# A nanobody against an Arthrobacter Hpt domain

A binder at this site has to cover small nonpolar patches set among charges of both signs. The target is an Hpt domain-containing protein from Arthrobacter, and its helical surface mixes aspartate, glutamate and arginine with valine and alanine. Structures and binding effects here are inferred by computation, not observed.

Target sequence: MRSDFDDPAVVSRFAHDFCSTLEGKIDRLDVRLQGGDAMGAADAVLSVTTSSAMVGAVRLTQASLRMQRLIAADDLDDALISLALLRACAADTVTELERVYPKGSTGAAP

Starting nanobody: QVQLQESGGGLVQAGGSLRLSCAASGSIFFRHRMGWYRQAPGKQREFVAISTLGDINYAGSVKGRFTISRDNAKNTVYLQMNSLEPEDTAVYYCNVRTLAHDYWGQGTQVTVSA

A model of the two together, with the target as the first chain:
Amino acid sequence: MRSDFDDPAVVSRFAHDFCSTLEGKIDRLDVRLQGGDAMGAADAVLSVTTSSAMVGAVRLTQASLRMQRLIAADDLDDALISLALLRACAADTVTELERVYPKGSTGAAP
Amino acid sequence: QVQLQESGGGLVQAGGSLRLSCAASGSIFFRHRMGWYRQAPGKQREFVAISTLGDINYAGSVKGRFTISRDNAKNTVYLQMNSLEPEDTAVYYCNVRTLAHDYWGQGTQVTVSA
């Protein structure tokens, strides 16, 4: 039985939705880290990890897992410093996904 | 090109209030993370307040006294500062952060006299 992610149109829609919501996910992480809320930060970064993994964004997934480890160790100052790297990786990921799944695409890959 | 312009700073006596405004030009939309930072002479710039579409947070030293708000139709973010103290004296900077860019205003001086 095929999963929904075998259909190119489903993959394209999921990638588009991911790109449109990613900044908000990272902004929520930023707010929680600034406030010293380790539990809220862990929840926020898990959302990034889960969604990036589902769209196949391997580099962003790995960057978010590093962020999870910093938060789990209560190393929130280093997590805040690392947030700029996570944003940059996310920006690169969005650029790549939008190139592969252009606006108005039915899911065709290059 | 995005430009940020702060206004509303000035001299106020301890216990007073000020309202800072930051107007954004260009294509900044209400969905971006917006914030306020401040820098006192001889100190590093420090976090004051942050606003996203669904969340707000404050530095511990200003919580309960300062309120960040936004008017997305005007692309403007505000900082209401109540119960001001001399240690709040600083240049206040508006900040907008996107995935790709980090924008800062010129700053506005707030001076709180004893």

Numbering is sequential along each chain rather than by an antibody scheme. All changes are to the binder, and each trial is compared with the reference, the best design so far.

## The CDR loops along the charged helix

Trial 1 is His32Lys + Thr52Arg. In CDR1, His32 hydrogen-bonds to target Glu23; in CDR2, Thr52 rests against target Asp27. Introduced together, the changes greatly impair predicted binding. No reliable pose emerges. Positive charges look suited to these acids, but the long side chains may not fit.

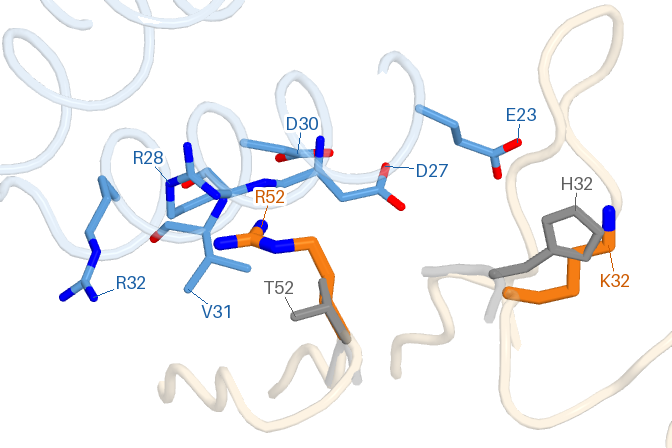
His32Lys + Thr52Arg laid onto the reference pose near target Glu23 and Asp27, with old side chains gray, new ones orange and target residues blue. The close-ups each come from a single predicted structure, whose polar contacts are dashed; the description keeps to bonds found in a majority of the models.

Trial 2 is Asp55Tyr + Asn57Asp, both in CDR2. Asp55 touches target Val31 and forms a salt bridge with target Arg32, while Asn57 hydrogen-bonds to the Val31 backbone. Computed binding is much weaker, and the binder's placement is uncertain. Tyrosine cannot form the salt bridge, and aspartate lacks asparagine's hydrogen-bond donor; either could matter.

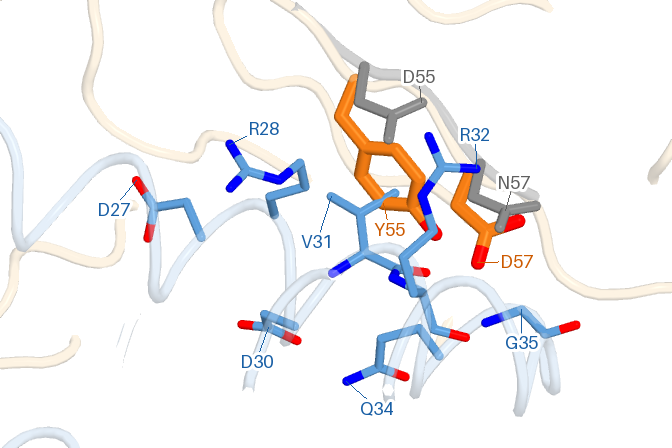
Asp55Tyr + Asn57Asp laid onto the reference pose near target Val31 and Arg32.

Trial 3 is Gly54Asp + Arg97Lys. Gly54 in CDR2 has no stable contact; Arg97 in CDR3 pairs with target Asp30 and lies against target Arg87. The model reports improved binding, and this becomes the reference. Lys97 keeps the Arg87 contact without the salt bridge, Asp54 has no stable partner, and binder Ile50 gains target Gln34. Lysine may be easier to accommodate beside an arginine, but neither change is tested alone.

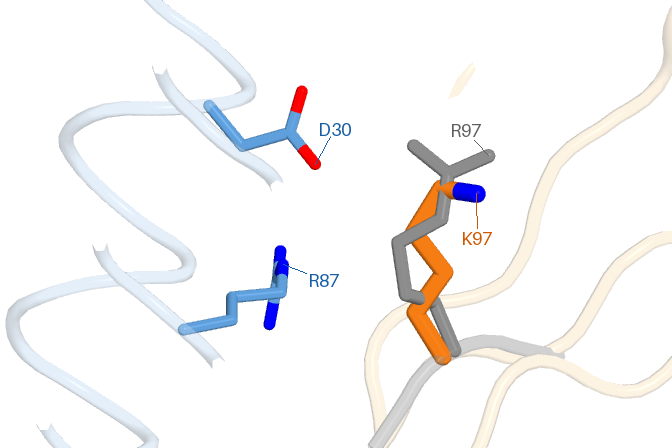
Arg97Lys with target Asp30 and Arg87.

Trial 4 is Ile56Leu + Asn57Ser. Ile56 grazes target Val31, whose backbone bonds to Asn57. Predicted affinity holds roughly steady, so the reference stays. Leu56 is equally peripheral, while Ser57 touches Val31 and hydrogen-bonds to the backbone of target Gly35, perhaps trading one bond for another.

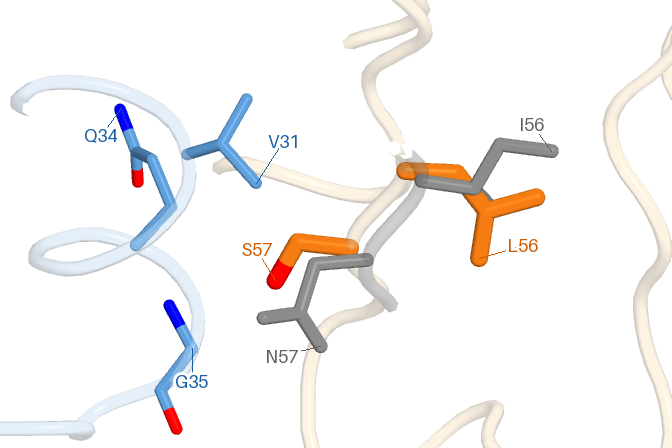
Ile56Leu + Asn57Ser with target Val31, Gln34 and Gly35.

Trial 5 is Arg33Lys + Leu99Ile. Arg33 in CDR1 lies across target Asp27 and Asp30, forming a salt bridge with Asp30 despite target Arg87 nearby. Leu99 in CDR3 sits on target Glu23, Ala90 and Ala91. The variant is predicted to bind far less strongly than the reference and has no dependable pose. Charge and hydrophobicity are preserved, so shape probably matters at one or both positions.

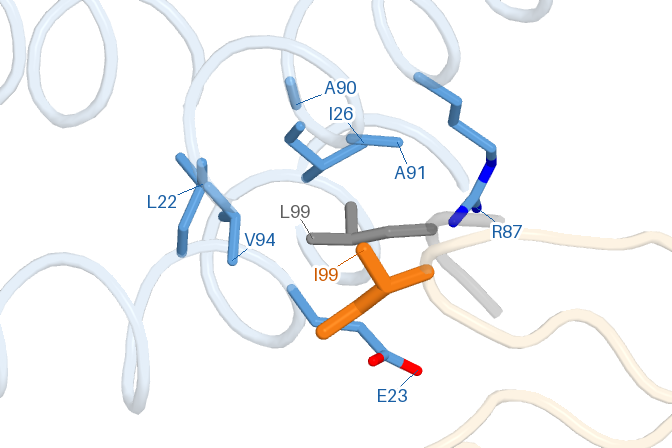
Leu99Ile laid onto the reference pose near target Glu23, Ala90 and Ala91.

## The Val31 patch and the Glu23 side

Trial 6, His32Asn + Asn57Phe, replaces the side chains bonded to target Glu23 and the target Val31 backbone. Together the changes impair predicted binding. Asn32 hardly reaches Glu23, and Phe57 covers target Val31 and Gly35. Binder Leu99 gains a backbone hydrogen bond to Glu23, but Ile50 loses target Asp30, suggesting that the binder shifts.

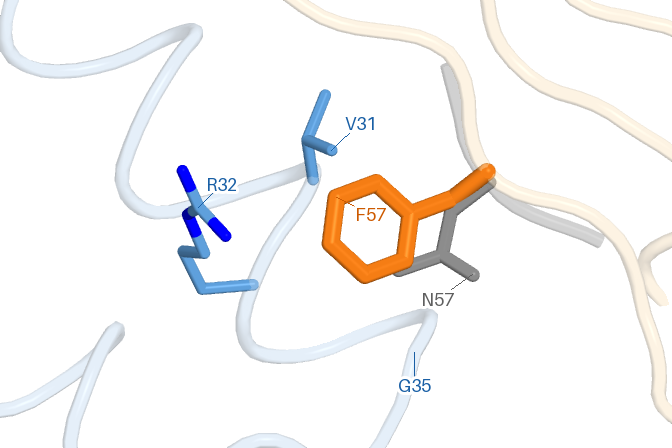
Asn57Phe with target Val31, Arg32 and Gly35.

Trial 7 is Ile50Leu + Asn57Tyr. Ile50 in CDR2 contacts target Asp30, Val31 and Gln34, and Asn57 bonds to the Val31 backbone. Computed binding is much weaker, with no trustworthy pose. Altered branching at 50 or a ring at 57 may spoil the fit around Val31.

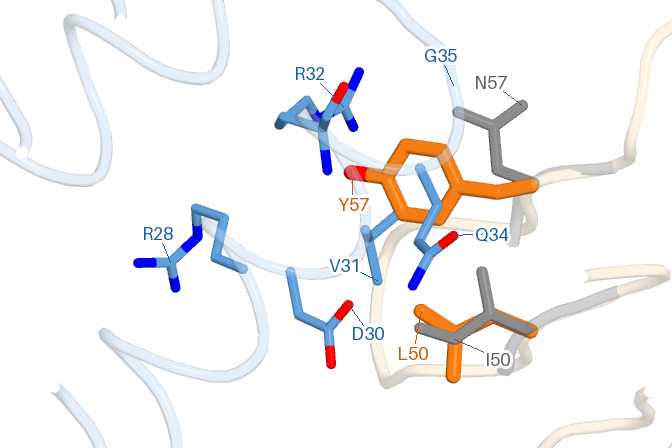
Ile50Leu + Asn57Tyr laid onto the reference pose near target Asp30, Val31 and Gln34.

Trial 8 is Thr98Lys + Leu99Arg, in CDR3. Thr98 only brushes target Glu23 and Arg87, while Leu99 covers Glu23 and the two target alanines. The model returns severely impaired binding and no settled pose. Added positive charge probably suits neither the alanines nor nearby Arg87.

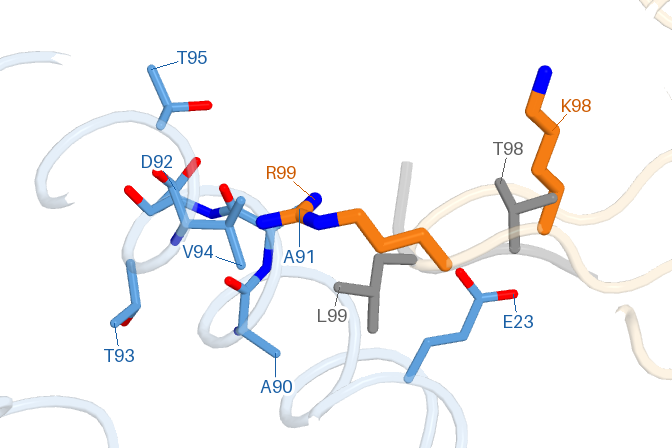
Thr98Lys + Leu99Arg laid onto the reference pose near target Glu23, Ala90 and Ala91.

Trial 9 is Thr52His + Asn57Met, replacing contacts with target Asp27 and the target Val31 backbone. Predicted affinity falls sharply. His52 reaches target Gly24 and Asp27, and Met57 spreads over target Val31, Arg32 and Gly35. Again Leu99 gains its backbone bond and Ile50 loses target Asp30. The larger side chains may prop CDR2 away from the helix.

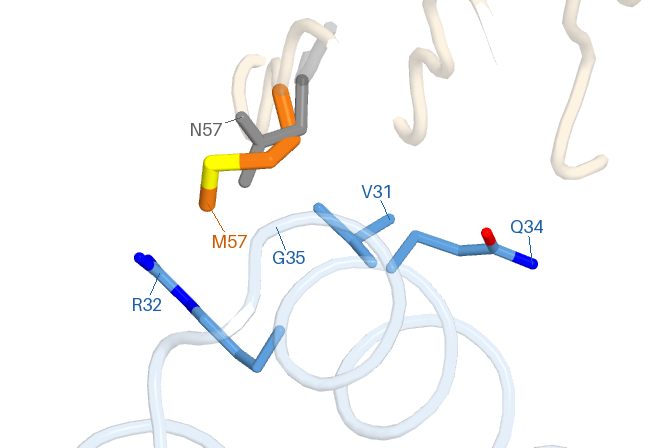
Asn57Met with target Val31, Arg32, Gln34 and Gly35.

Trial 10 is Asp55Glu + Asn57Gly. Asp55 pairs with target Arg32, and both old residues contact target Val31. The variant is predicted to bind more strongly and becomes the reference. Glu55 retains both contacts, Gly57 merely skims Val31, and Ile50 loses target Gln34. The contacts do not explain the gain, though a longer acid or a more flexible loop might help.

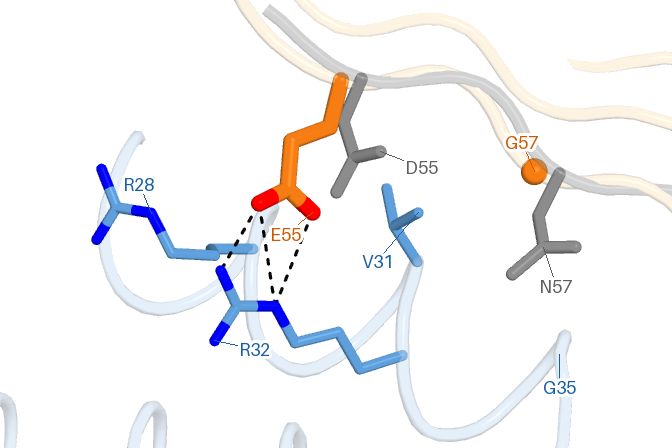
Asp55Glu + Asn57Gly with target Arg28, Val31, Arg32 and Gly35.

## The rim and the acidic center

Trial 11 is Phe30Tyr + Ile56Thr. Phe30 in CDR1 has no lasting target contact, and Ile56 grazes target Val31. The changes have little effect on predicted binding and are not kept. Both new residues remain peripheral, which probably explains the tolerance.

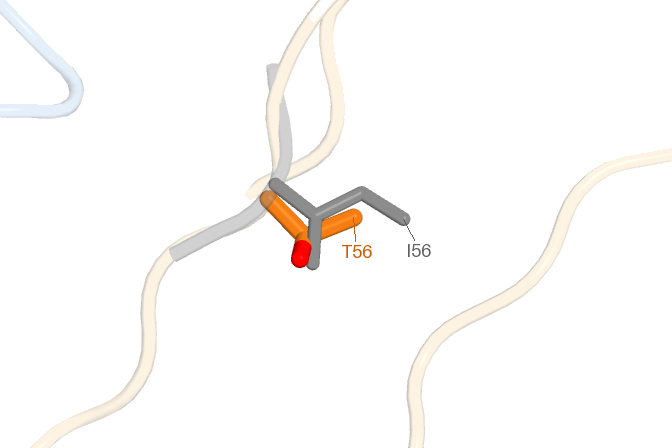
Ile56Thr, with no target residue close enough to draw.

Trial 12 is Arg33His + Asp54Glu. Arg33 pairs with target Asp30, and in the current reference Asp54 forms a salt bridge with target Arg28. Computed binding is far weaker, and the pose is uncertain. Glutamate preserves the charge at 54, so the shorter, mostly neutral histidine is the likelier cause.

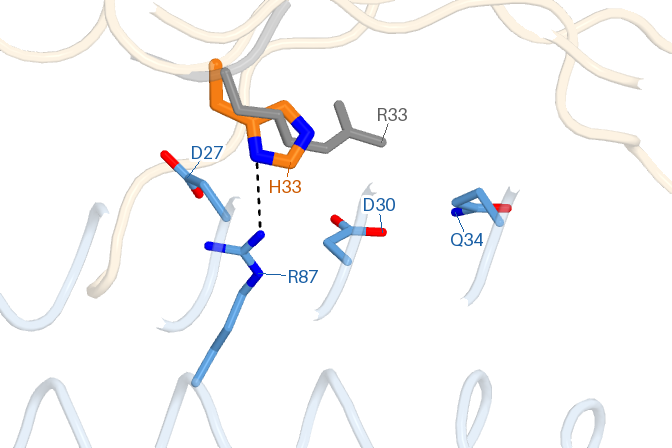
Arg33His with target Asp27, Asp30, Gln34 and Arg87.

Trial 13 is Thr52His + Thr98Tyr. Thr52 rests on target Asp27, and Thr98 lightly touches target Glu23 and Arg87. The model gives greatly impaired binding without a reliable pose. As in trials 1 and 9, a larger residue at 52 may be crowded, though the tyrosine could also contribute.

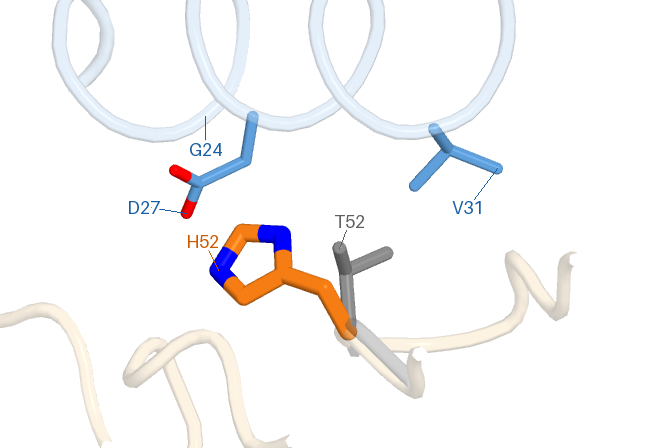
Thr52His laid onto the reference pose near target Gly24, Asp27 and Val31.

Trial 14 is His32Pro + Lys97Arg. His32 bonds to target Glu23, and Lys97 lies against target Arg87. Predicted affinity falls. Pro32 has no stable contact, and Arg97 sits close to Arg87's like charge without regaining its salt bridge. Leu99 gains the backbone bond, but Arg33 and Ile50 stop packing against target Asp30. Both the lost histidine bond and charge repulsion are plausible causes.

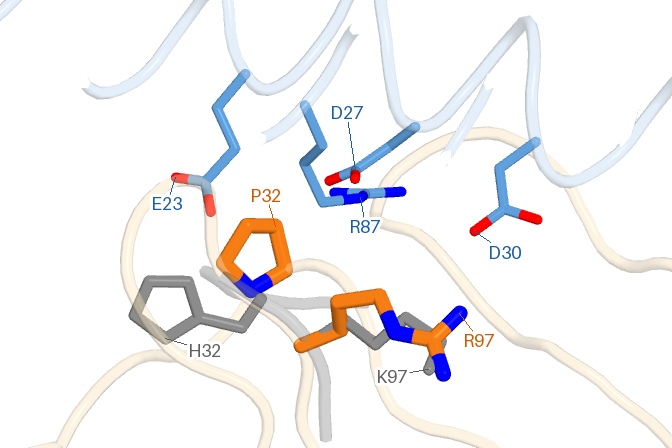
His32Pro + Lys97Arg with target Glu23, Asp27, Asp30 and Arg87.

## The alanine patch and the salt bridges

Trial 15 is Gly57Ile + Leu99Tyr. Gly57 skims target Val31, and Leu99 covers target Glu23, Ala90 and Ala91. The variant is predicted to bind far less strongly. Ile57 meets target Val31 and Gln34, while Tyr99 adds target Leu22, Val94 and a hydrogen bond to the Glu23 backbone. Ile50 gains Gln34 but loses target Asp30 and Val31, so bulk at the edges may displace the center.

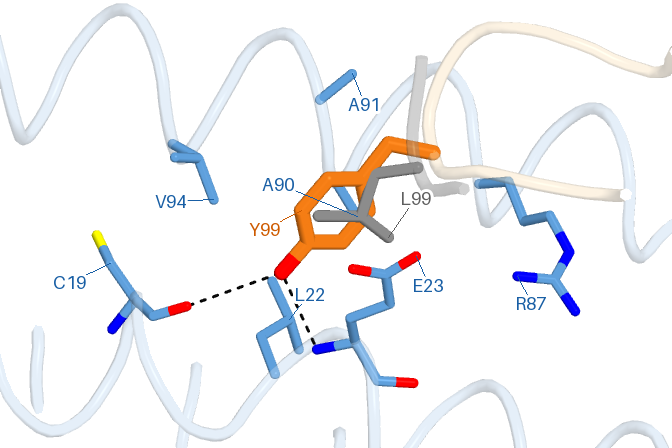
Leu99Tyr with target Leu22, Glu23, Ala90, Ala91 and Val94.

Trial 16, Arg33Tyr + Glu55Tyr, replaces the partners of target Asp30 and Arg32. The changes greatly impair predicted binding and leave the placement unresolved. Neutral rings can form neither salt bridge, which probably accounts for the loss.

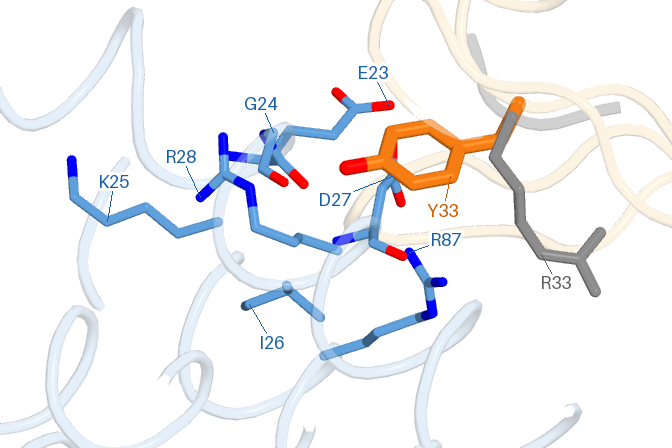
Arg33Tyr laid onto the reference pose near target Asp27, Arg28 and Arg87.

Trial 17 is Arg33Lys + Leu99His. Arg33 spans target Asp27 and Asp30, and Leu99 covers the alanine patch. Computed binding is much weaker, with no convincing pose. Lysine may not reproduce arginine's broad contact, and polar histidine seems a poor match for alanines.

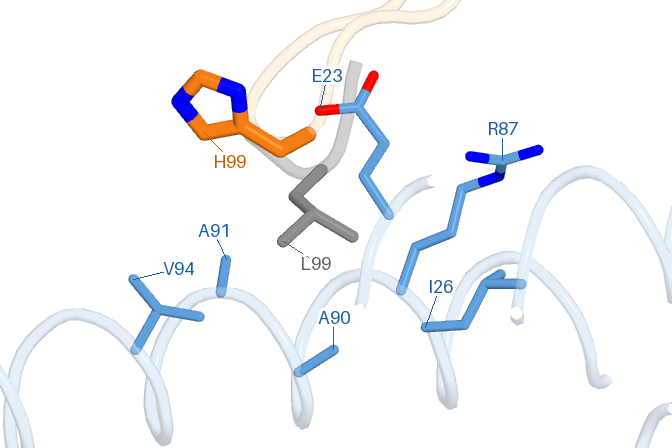
Leu99His laid onto the reference pose near target Glu23, Ala90 and Ala91.

Trial 18 is Thr98Tyr + Leu99Thr. Thr98 brushes target Glu23 and Arg87, beside Leu99 on the alanine patch. The model shows severely impaired binding and no dependable pose. Threonine may be too short and polar to cover the patch, or tyrosine too large for its position.

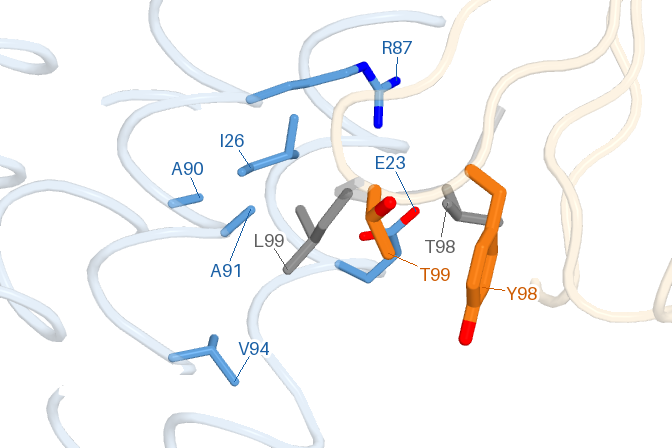
Thr98Tyr + Leu99Thr with target Glu23, Arg87, Ala90 and Ala91.

## The whole interface

The best design comes from trial 10 and carries Gly54Asp + Asp55Glu + Asn57Gly + Arg97Lys. It is predicted to bind far better than the start, with a confidently modelled interface.

Final nanobody: QVQLQESGGGLVQAGGSLRLSCAASGSIFFRHRMGWYRQAPGKQREFVAISTLDEIGYAGSVKGRFTISRDNAKNTVYLQMNSLEPEDTAVYYCNVKTLAHDYWGQGTQVTVSA

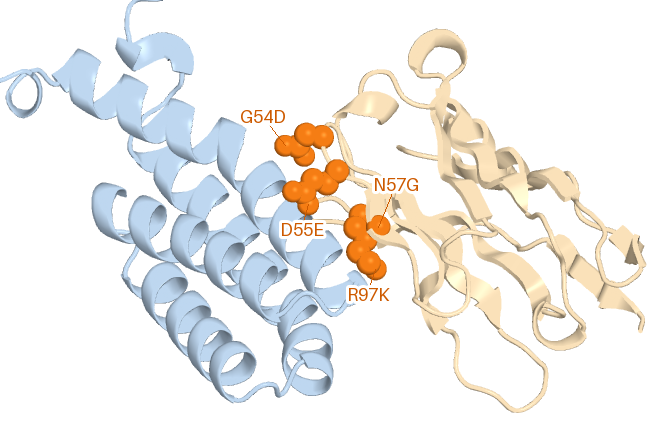
The final complex, with the target pale blue, the binder pale orange and side chains that differ from the start as orange spheres.

The predictions favor matched charges: binder Arg33 against target Asp30, and acids at 54 and 55 against target Arg28 and Arg32. They favor His32 bonding to target Glu23 and lysine at 97 beside target Arg87. Modestly sized side chains supply the packing, with Ile50 on target Asp30 and Val31, Thr52 on target Asp27, and Leu99 on the alanine patch. Binder framework residues Tyr37 and Phe47 meet target Gln34.

Position 57 appears best kept small, while binder positions 30 and 56 tolerate the changes tried. The predictions disfavor replacing Arg33 or Leu99, even conservatively, putting tyrosine at 55, and adding bulk at 52, 57 or 98. Because the changes come in pairs, these single-position preferences remain inferences. Extra contacts at the edges are not favored when they come at the cost of packing around target Asp30.